# Side-chain swaps in a minibinder against a bacterial DUF1844 protein

The binder covers a mostly helical surface of a bacterial DUF1844 domain-containing protein. One helical stretch of this target presents glycine, serine and alanines among larger aliphatic residues, another presents methionines, a leucine and a lysine, and a loop between them completes the site. The binder, 65 residues long, meets this surface with two helices.

Target sequence: MVEGKSNQESKVYTQTFLGLVQSIAAAGMAQLGKMANPVTGKVEKNLEQAQSSIAMLEMLKAKTKSNLDKNEETVLDTVLTNLRLNFVEEAKKSQEKPSKSEDTKKEPAKEKDAKSEQG

Starting binder sequence: NEIEKTIKKFGNPFEFMKAMYGKEIKESGGDPKVIKRVTRILKAFEDLRKEVIEDLEKEEAKKHN

Backbone model:
Amino acid sequence: MVEGKSNQESKVYTQTFLGLVQSIAAAGMAQLGKMANPVTGKVEKNLEQAQSSIAMLEMLKAKTKSNLDKNEETVLDTVLTNLRLNFVEEAKKSQEKPSKSEDTKKEPAKEKDAKSEQG
Amino acid sequence: NEIEKTIKKFGNPFEFMKAMYGKEIKESGGDPKVIKRVTRILKAFEDLRKEVIEDLEKEEAKKHN
Repeated sequence: MVEGKSNQESKVYTQTFLGLVQSIAAAGMAQLGKMANPVTGKVEKNLEQAQSSIAMLEMLKAKTKSNLDKNEETVLDTVLTNLRLNFVEEAKKSQEKPSKSEDTKKEPAKEKDAKSEQG
Repeated sequence: NEIEKTIKKFGNPFEFMKAMYGKEIKESGGDPKVIKRVTRILKAFEDLRKEVIEDLEKEEAKKHN
């Protein structure tokens, strides 16, 4: 029998919305250095890009105001709060670390005899 | 121009999403349900970018007038 299309459409809409939110949040967390970037495989920080991810979620919240169910609203708010807190924490680290300069001569202890191969 | 600057501000989540979802699809063995869900999410992202650009165009027009 044919199931109610409106129920299916509502479910698909919610799944898509939550997926979008979680994907942008994951990008922001990777840009804050909280997880590996799946493109490079490295943990990298880029606060400017993290700020852009937060701004995108803020715009999404503004554009969906009054249109979210309770679960959708809770997920979006939780993600934003988490990203904002982590952004502030990482931004503080960037300002606090004028950095203990690396005043050490750490070099790889491995030194090959450079009998350079002919060839 | 202002639209290019906005695209830069919001640009990198898309590449991250493509990489993450490509990995998810691969780990699922190409599950059609996963592919369908990913396709919808990527489309929703493009719709969000379009709306952001439209809002900036409206704001720019208001400032000009």

All structures and outcomes here come from computation, and no affinity has been measured. Each step makes one swap in the reference, meaning the best binder design up to that point.

## 1. Arg40→Val

Arg40, on helix 2 of the binder, rests against target Val12 and Thr16. Replacing it with valine is expected to reduce affinity, and the starting design remains the reference. The variant cannot be placed reliably on the target. Valine may be too short to cover the same patch, and its β-branched shape is less suited to a helix.

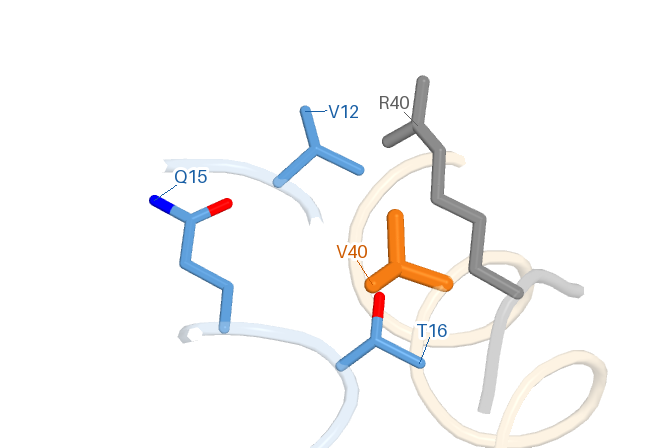
Arg40→Val is overlaid on the earlier design's pose, with the old side chain in gray, the new one in orange and target Val12, Gln15 and Thr16 in blue. The close-ups each come from a single predicted structure, whose polar contacts are dashed; some don't hold up in repeat predictions, and the text doesn't count them.

## 2. Glu51→Ile

This swap puts isoleucine in place of Glu51, a helix 2 residue that lies against target Lys63. Affinity is expected to fall, so glutamate stays. No dependable binding geometry emerges to explain the result, although a side chain that branches close to the backbone may fit poorly beside the lysine.

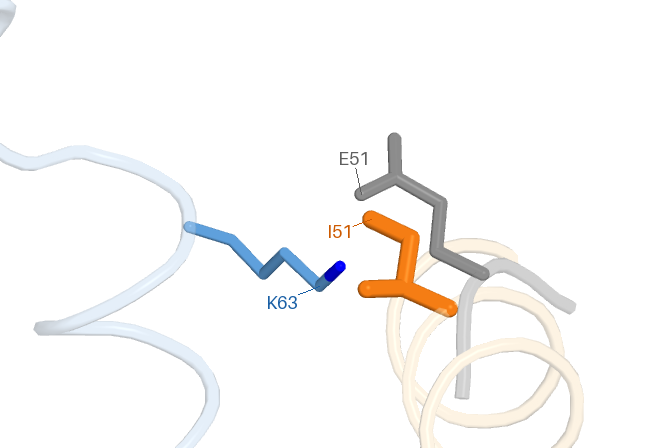
Glu51→Ile is shown beside target Lys63.

## 3. Asn12→Arg

On helix 1, binder Asn12 touches target Gln49 and forms a hydrogen bond with it. Arginine here is predicted to reduce affinity and is not kept. The modelled placement of the variant is uncertain, but a long, positively charged side chain may be hard to accommodate where a compact amide sat.

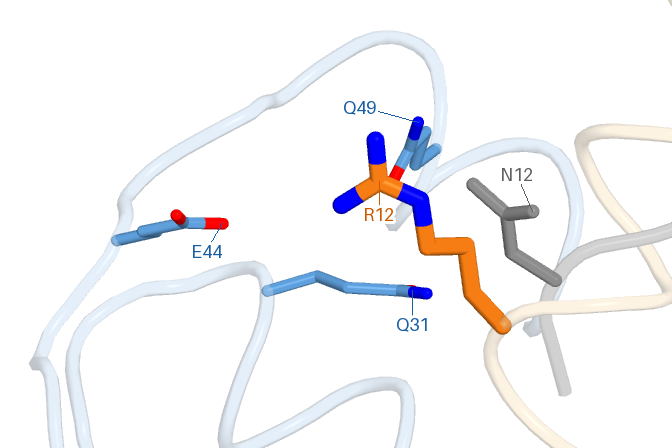
Asn12→Arg appears with target Gln31, Glu44 and Gln49.

## 4. Phe45→Trp

Tryptophan replaces Phe45 of helix 2, whose ring sits against target Leu20 and Met56. The expected effect is reduced affinity, and the reference is unchanged. The new contacts cannot be assigned with confidence. Since both residues are aromatic, the likelier difficulty is the greater size and different shape of the indole ring.

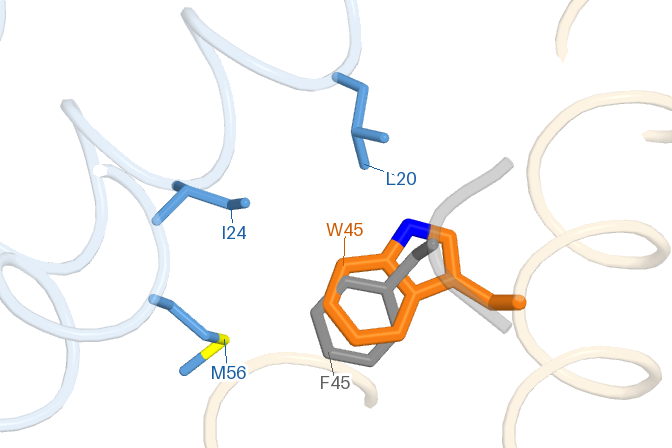
Phe45→Trp is drawn with target Leu20, Ile24 and Met56.

## 5. Tyr21→Val

Binder Tyr21, on helix 1, hydrogen-bonds to the backbone of target Gly19 and to target Ser23, against which it also rests. The swap to valine is expected to reduce affinity and is set aside. The variant has no well-defined position on the target. Valine lacks both the reach and the hydroxyl of tyrosine, which probably matters opposite such small residues.

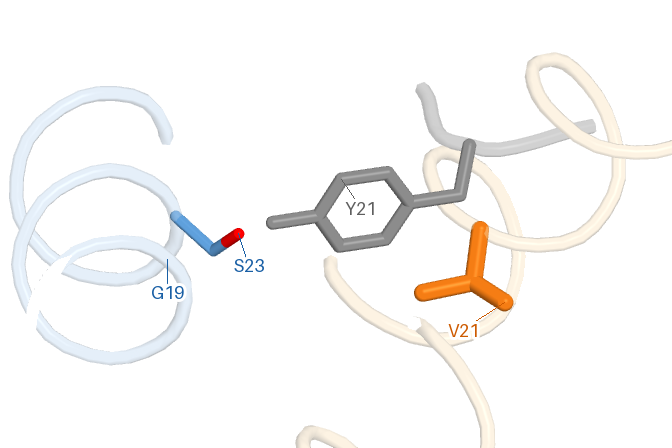
Tyr21→Val is shown with target Gly19 and Ser23.

## 6. Leu48→Phe

Leu48 of helix 2, in contact with target Met56 and Leu60, becomes phenylalanine. This swap is expected to enhance affinity, and the variant becomes the reference.

Phe48 keeps the leucine's partners and also reaches target Met59 and Lys63. The broader ring probably covers more of this nonpolar patch, where flexible methionine side chains can settle around an aromatic face.

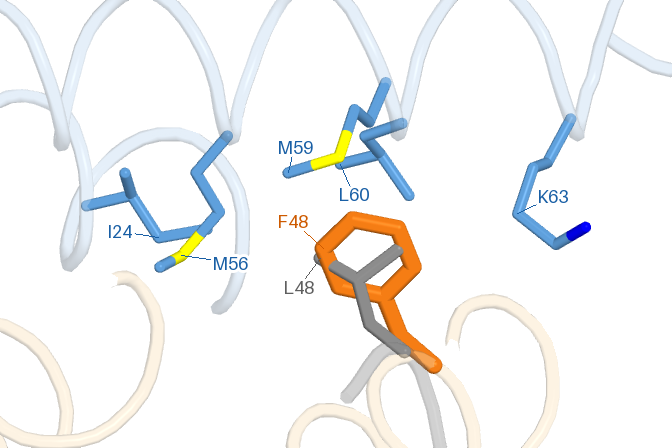
Leu48→Phe appears among target Ile24, Met56, Met59, Leu60 and Lys63.

## 7. Lys9→Met

Methionine takes the place of Lys9, a helix 1 residue that touches target Ser52. Enhanced affinity is predicted, so Met9 is carried forward together with Phe48.

The methionine still meets Ser52 and extends to target Met56 and Met59. The benefit could come from this added packing or from removing a positive charge beside a nonpolar patch, and this step alone does not separate the two.

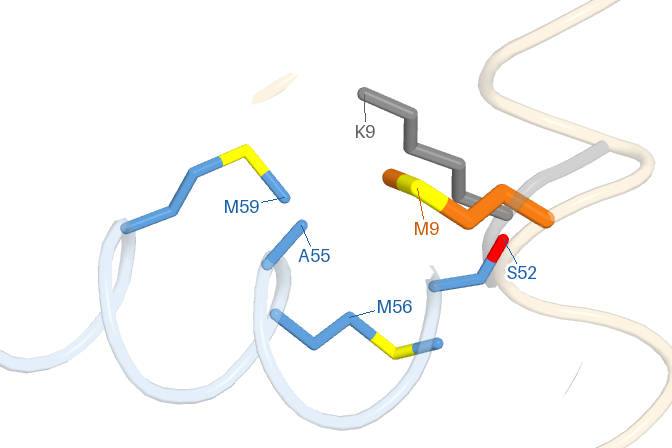
Lys9→Met is drawn with target Ser52, Ala55, Met56 and Met59.

## 8. Asp55→Asn

Asp55 on binder helix 2 forms a salt bridge with target Lys63. Changing it to asparagine is expected to reduce affinity sharply, and aspartate is retained. The variant yields no trustworthy model of the complex. Because asparagine is almost the same size but neutral, the result points to the negative charge as the important feature.

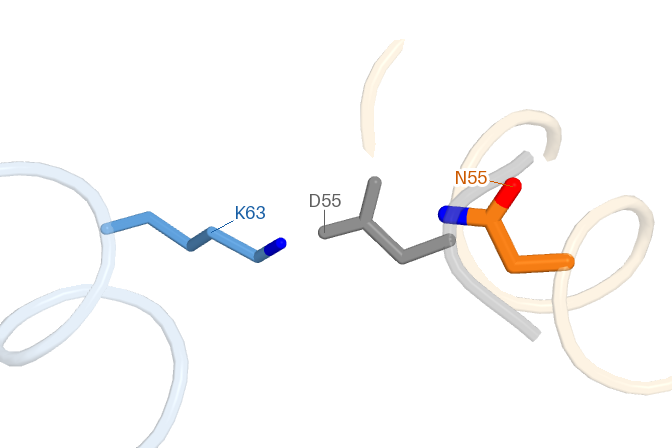
Asp55→Asn is shown next to target Lys63.

## 9. Val52→Tyr

In the reference, Val52 of helix 2 lies against target Met59 and Lys63. With tyrosine in its place, expected affinity drops greatly, and the swap is discarded.

Tyr52 touches Met59 but not Lys63. Elsewhere, binder Met9 loses contact with target Met59, and binder Asn12 loses a hydrogen bond to target Gln31. These wider changes suggest that the ring is too large for the space and shifts the binder.

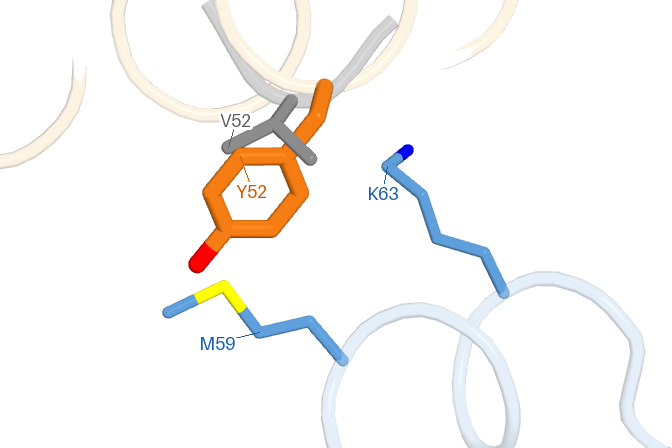
Val52→Tyr appears with target Met59 and Lys63.

## 10. Phe45→Ser

Binder Phe45, which now contacts target Leu20, Ile24 and Met56, is swapped for serine. A large reduction in affinity is predicted, so phenylalanine stays. How this variant would sit on the target is unresolved, but a small polar residue probably leaves the hydrophobic surface uncovered. Together with step 4, this suggests a need for nonpolar bulk of about phenylalanine's size.

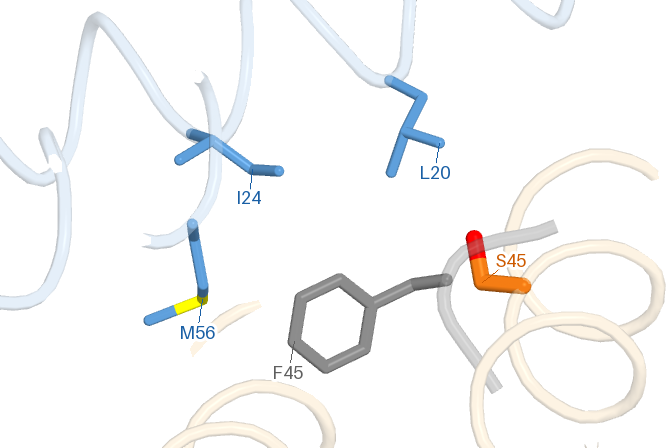
Phe45→Ser is overlaid on the earlier design's pose, with target Leu20, Ile24 and Met56.

## 11. Pro13→Gln

Pro13 sits in binder helix 1 and touches target Met56. Glutamine at this position is expected to enhance affinity greatly, and it joins Met9 and Phe48 in the reference.

Gln13 keeps the Met56 contact, adds target Ile24 and hydrogen-bonds to the backbone of target Ser23. It thus spans both helical stretches of the site, which plausibly explains the gain, and removing proline may also make helix 1 more regular. The gain comes even though binder Asn12 loses its hydrogen bonds to target Gln31 and Gln49, and binder Phe45 no longer meets Ile24.

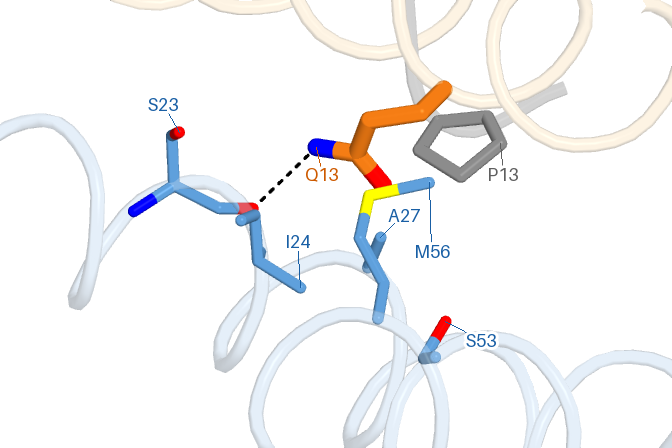
Pro13→Gln is shown among target Ser23, Ile24, Ala27, Ser53 and Met56.

## 12. Phe16→Trp

Phe16 of helix 1 covers target Ala26, Ala27 and Ala30, along with Asn37 and Pro38 of the target loop. Swapping it for tryptophan lowers the expected affinity, leaving the reference as it is. Of those partners, Trp16 retains only Ala27 and Pro38. The larger ring apparently cannot lie as closely between helix and loop.

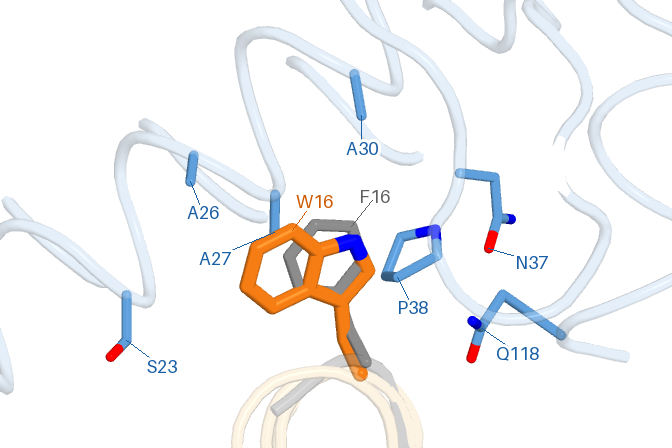
Phe16→Trp is drawn with target residues including Ala26, Ala27, Ala30, Asn37 and Pro38.

## 13. Ala44→Leu

Leucine replaces Ala44, a helix 2 residue that only grazes target Thr16 and Leu20. Affinity is expected to stay about the same, and the reference keeps alanine. Leu44 makes fuller contact with both residues and also reaches target Phe17. The contacts do not explain why this extra packing brings no benefit.

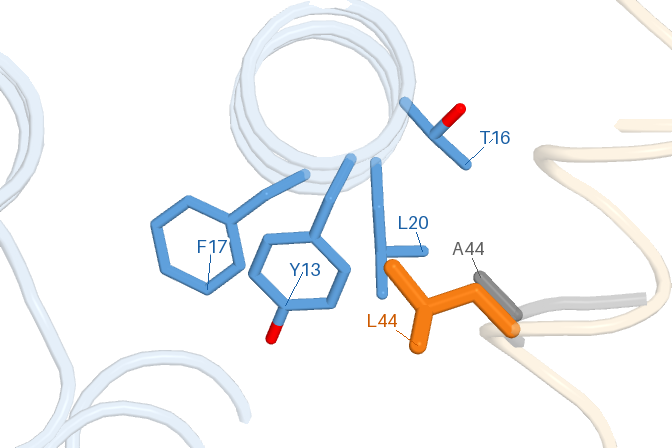
Ala44→Leu appears with target Tyr13, Thr16, Phe17 and Leu20.

## 14. Tyr21→Leu

Binder Tyr21, now hydrogen-bonded to the backbone of target Gly19 and resting on target Ser23, becomes leucine. The prediction is for reduced affinity, so tyrosine is kept.

Leu21 loses the hydrogen bond and scarcely reaches Ser23. Binder Met20 gains contact with target Ala26, while binder Ile41 parts from target Thr16. As both valine and leucine fall short, hydrophobicity alone seems unable to replace the long ring and its hydroxyl.

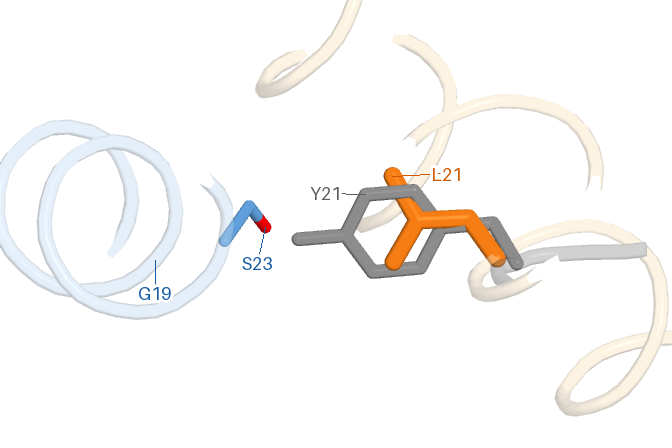
Tyr21→Leu is shown beside target Gly19 and Ser23.

## 15. Phe48→Arg

In the current reference, binder Phe48 lies on target Met56, Met59 and Leu60. Arginine here is expected to reduce affinity severely and is not adopted.

Arg48 holds only the Leu60 contact, and binder Glu51 separates from target Lys63. A charged group is probably a poor partner for the methionines, and the nearby lysine may repel it.

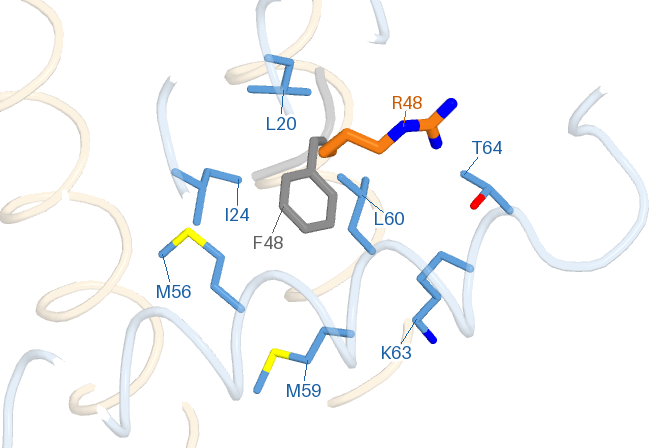
Phe48→Arg is drawn with target residues including Met56, Met59, Leu60 and Lys63.

## 16. Met9→Ala

This swap trims binder Met9, which contacts target Ser52, Met56 and Met59, to alanine. Predicted affinity is essentially unchanged, and Met9 remains in the reference.

Ala9 only brushes Ser52 and Met56, while binder Phe48 regains contact with target Lys63. The methionine's packing therefore looks dispensable in this design. The gain in step 7 may owe more to removing lysine, although Gln13 has been introduced since then.

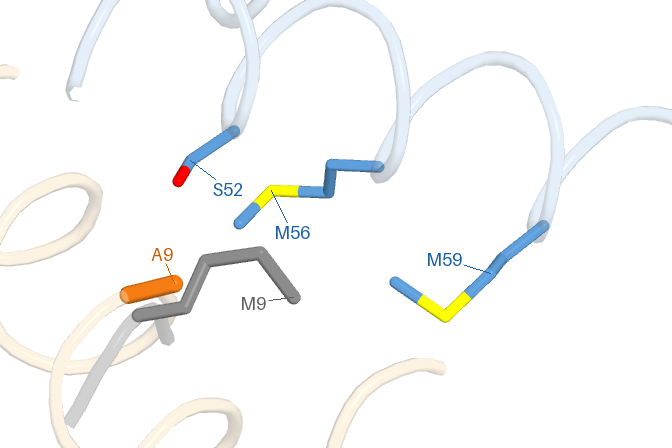
Met9→Ala appears with target Ser52, Met56 and Met59.

## 17. Phe10→Ile

Phe10 on helix 1 leans against target Met56. An isoleucine in its place is expected to reduce affinity, so the swap is dropped.

Ile10 hardly touches Met56, and binder Met9 loses target Met59, although binder Phe48 picks up target Lys63. The shorter, branched side chain probably covers the methionine patch less well than the ring does.

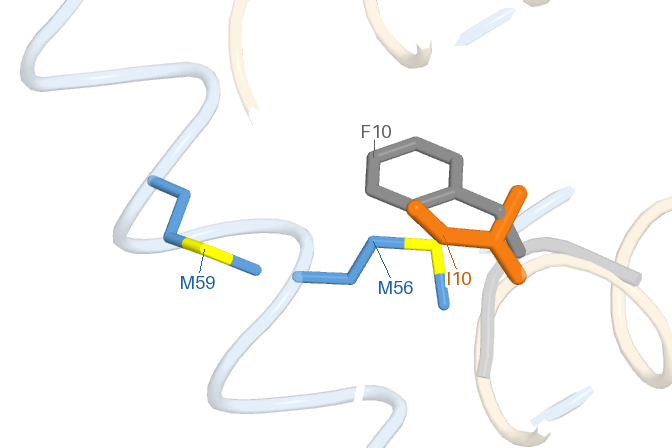
Phe10→Ile is shown with target Met56 and Met59.

## 18. Glu51→Phe

Binder Glu51, still lying against target Lys63, is exchanged for phenylalanine. Little change in affinity is expected, and the reference keeps glutamate.

Phe51 also rests on Lys63, so a negative charge appears unnecessary here. This fits the idea that isoleucine's shape caused the loss in step 2, though the two swaps start from different references.

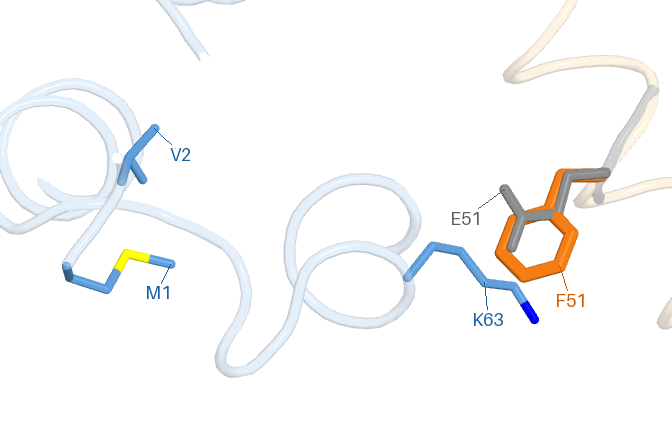
Glu51→Phe is drawn with target Met1, Val2 and Lys63.

## The best design

The best design overall is the reference from step 11, which carries Lys9→Met, Pro13→Gln and Leu48→Phe. Its interface is modelled with confidence, and its swaps together are expected to enhance affinity greatly over the start.

Final binder sequence: NEIEKTIKMFGNQFEFMKAMYGKEIKESGGDPKVIKRVTRILKAFEDFRKEVIEDLEKEEAKKHN

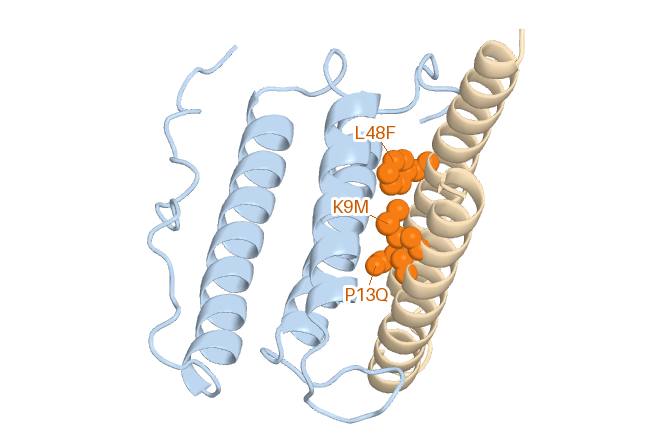
The final complex is shown with the target in pale blue, the binder in pale orange and the side chains that differ from the start as orange spheres.

## What the target wants from a binder

The predictions favor aromatic cover for the target's nonpolar surface. Binder Phe48 and Phe10 cover the patch around target Met56, binder Phe45 meets target Leu20, and binder Phe16 lies between the target's alanines and its loop. A compact residue such as valine suits binder position 52.

They also favor well-placed polar groups: binder Gln13 and Tyr21 for hydrogen bonds to the target backbone at Ser23 and Gly19, and a negative charge at binder position 55 to pair with target Lys63. Binder positions 9, 44 and 51 are more tolerant, accepting alanine, leucine and phenylalanine respectively, and added contact does not always raise predicted affinity.

The binder changes that the predictions most disfavor are neutralizing Asp55, putting serine at 45 or arginine at 48, and enlarging Val52 to tyrosine. They also argue against keeping proline at 13 or lysine at 9, and against tryptophan at 16 or 45, arginine at 12, valine at 40, isoleucine at 51, and shorter aliphatic residues in place of the rings at 10 and 21.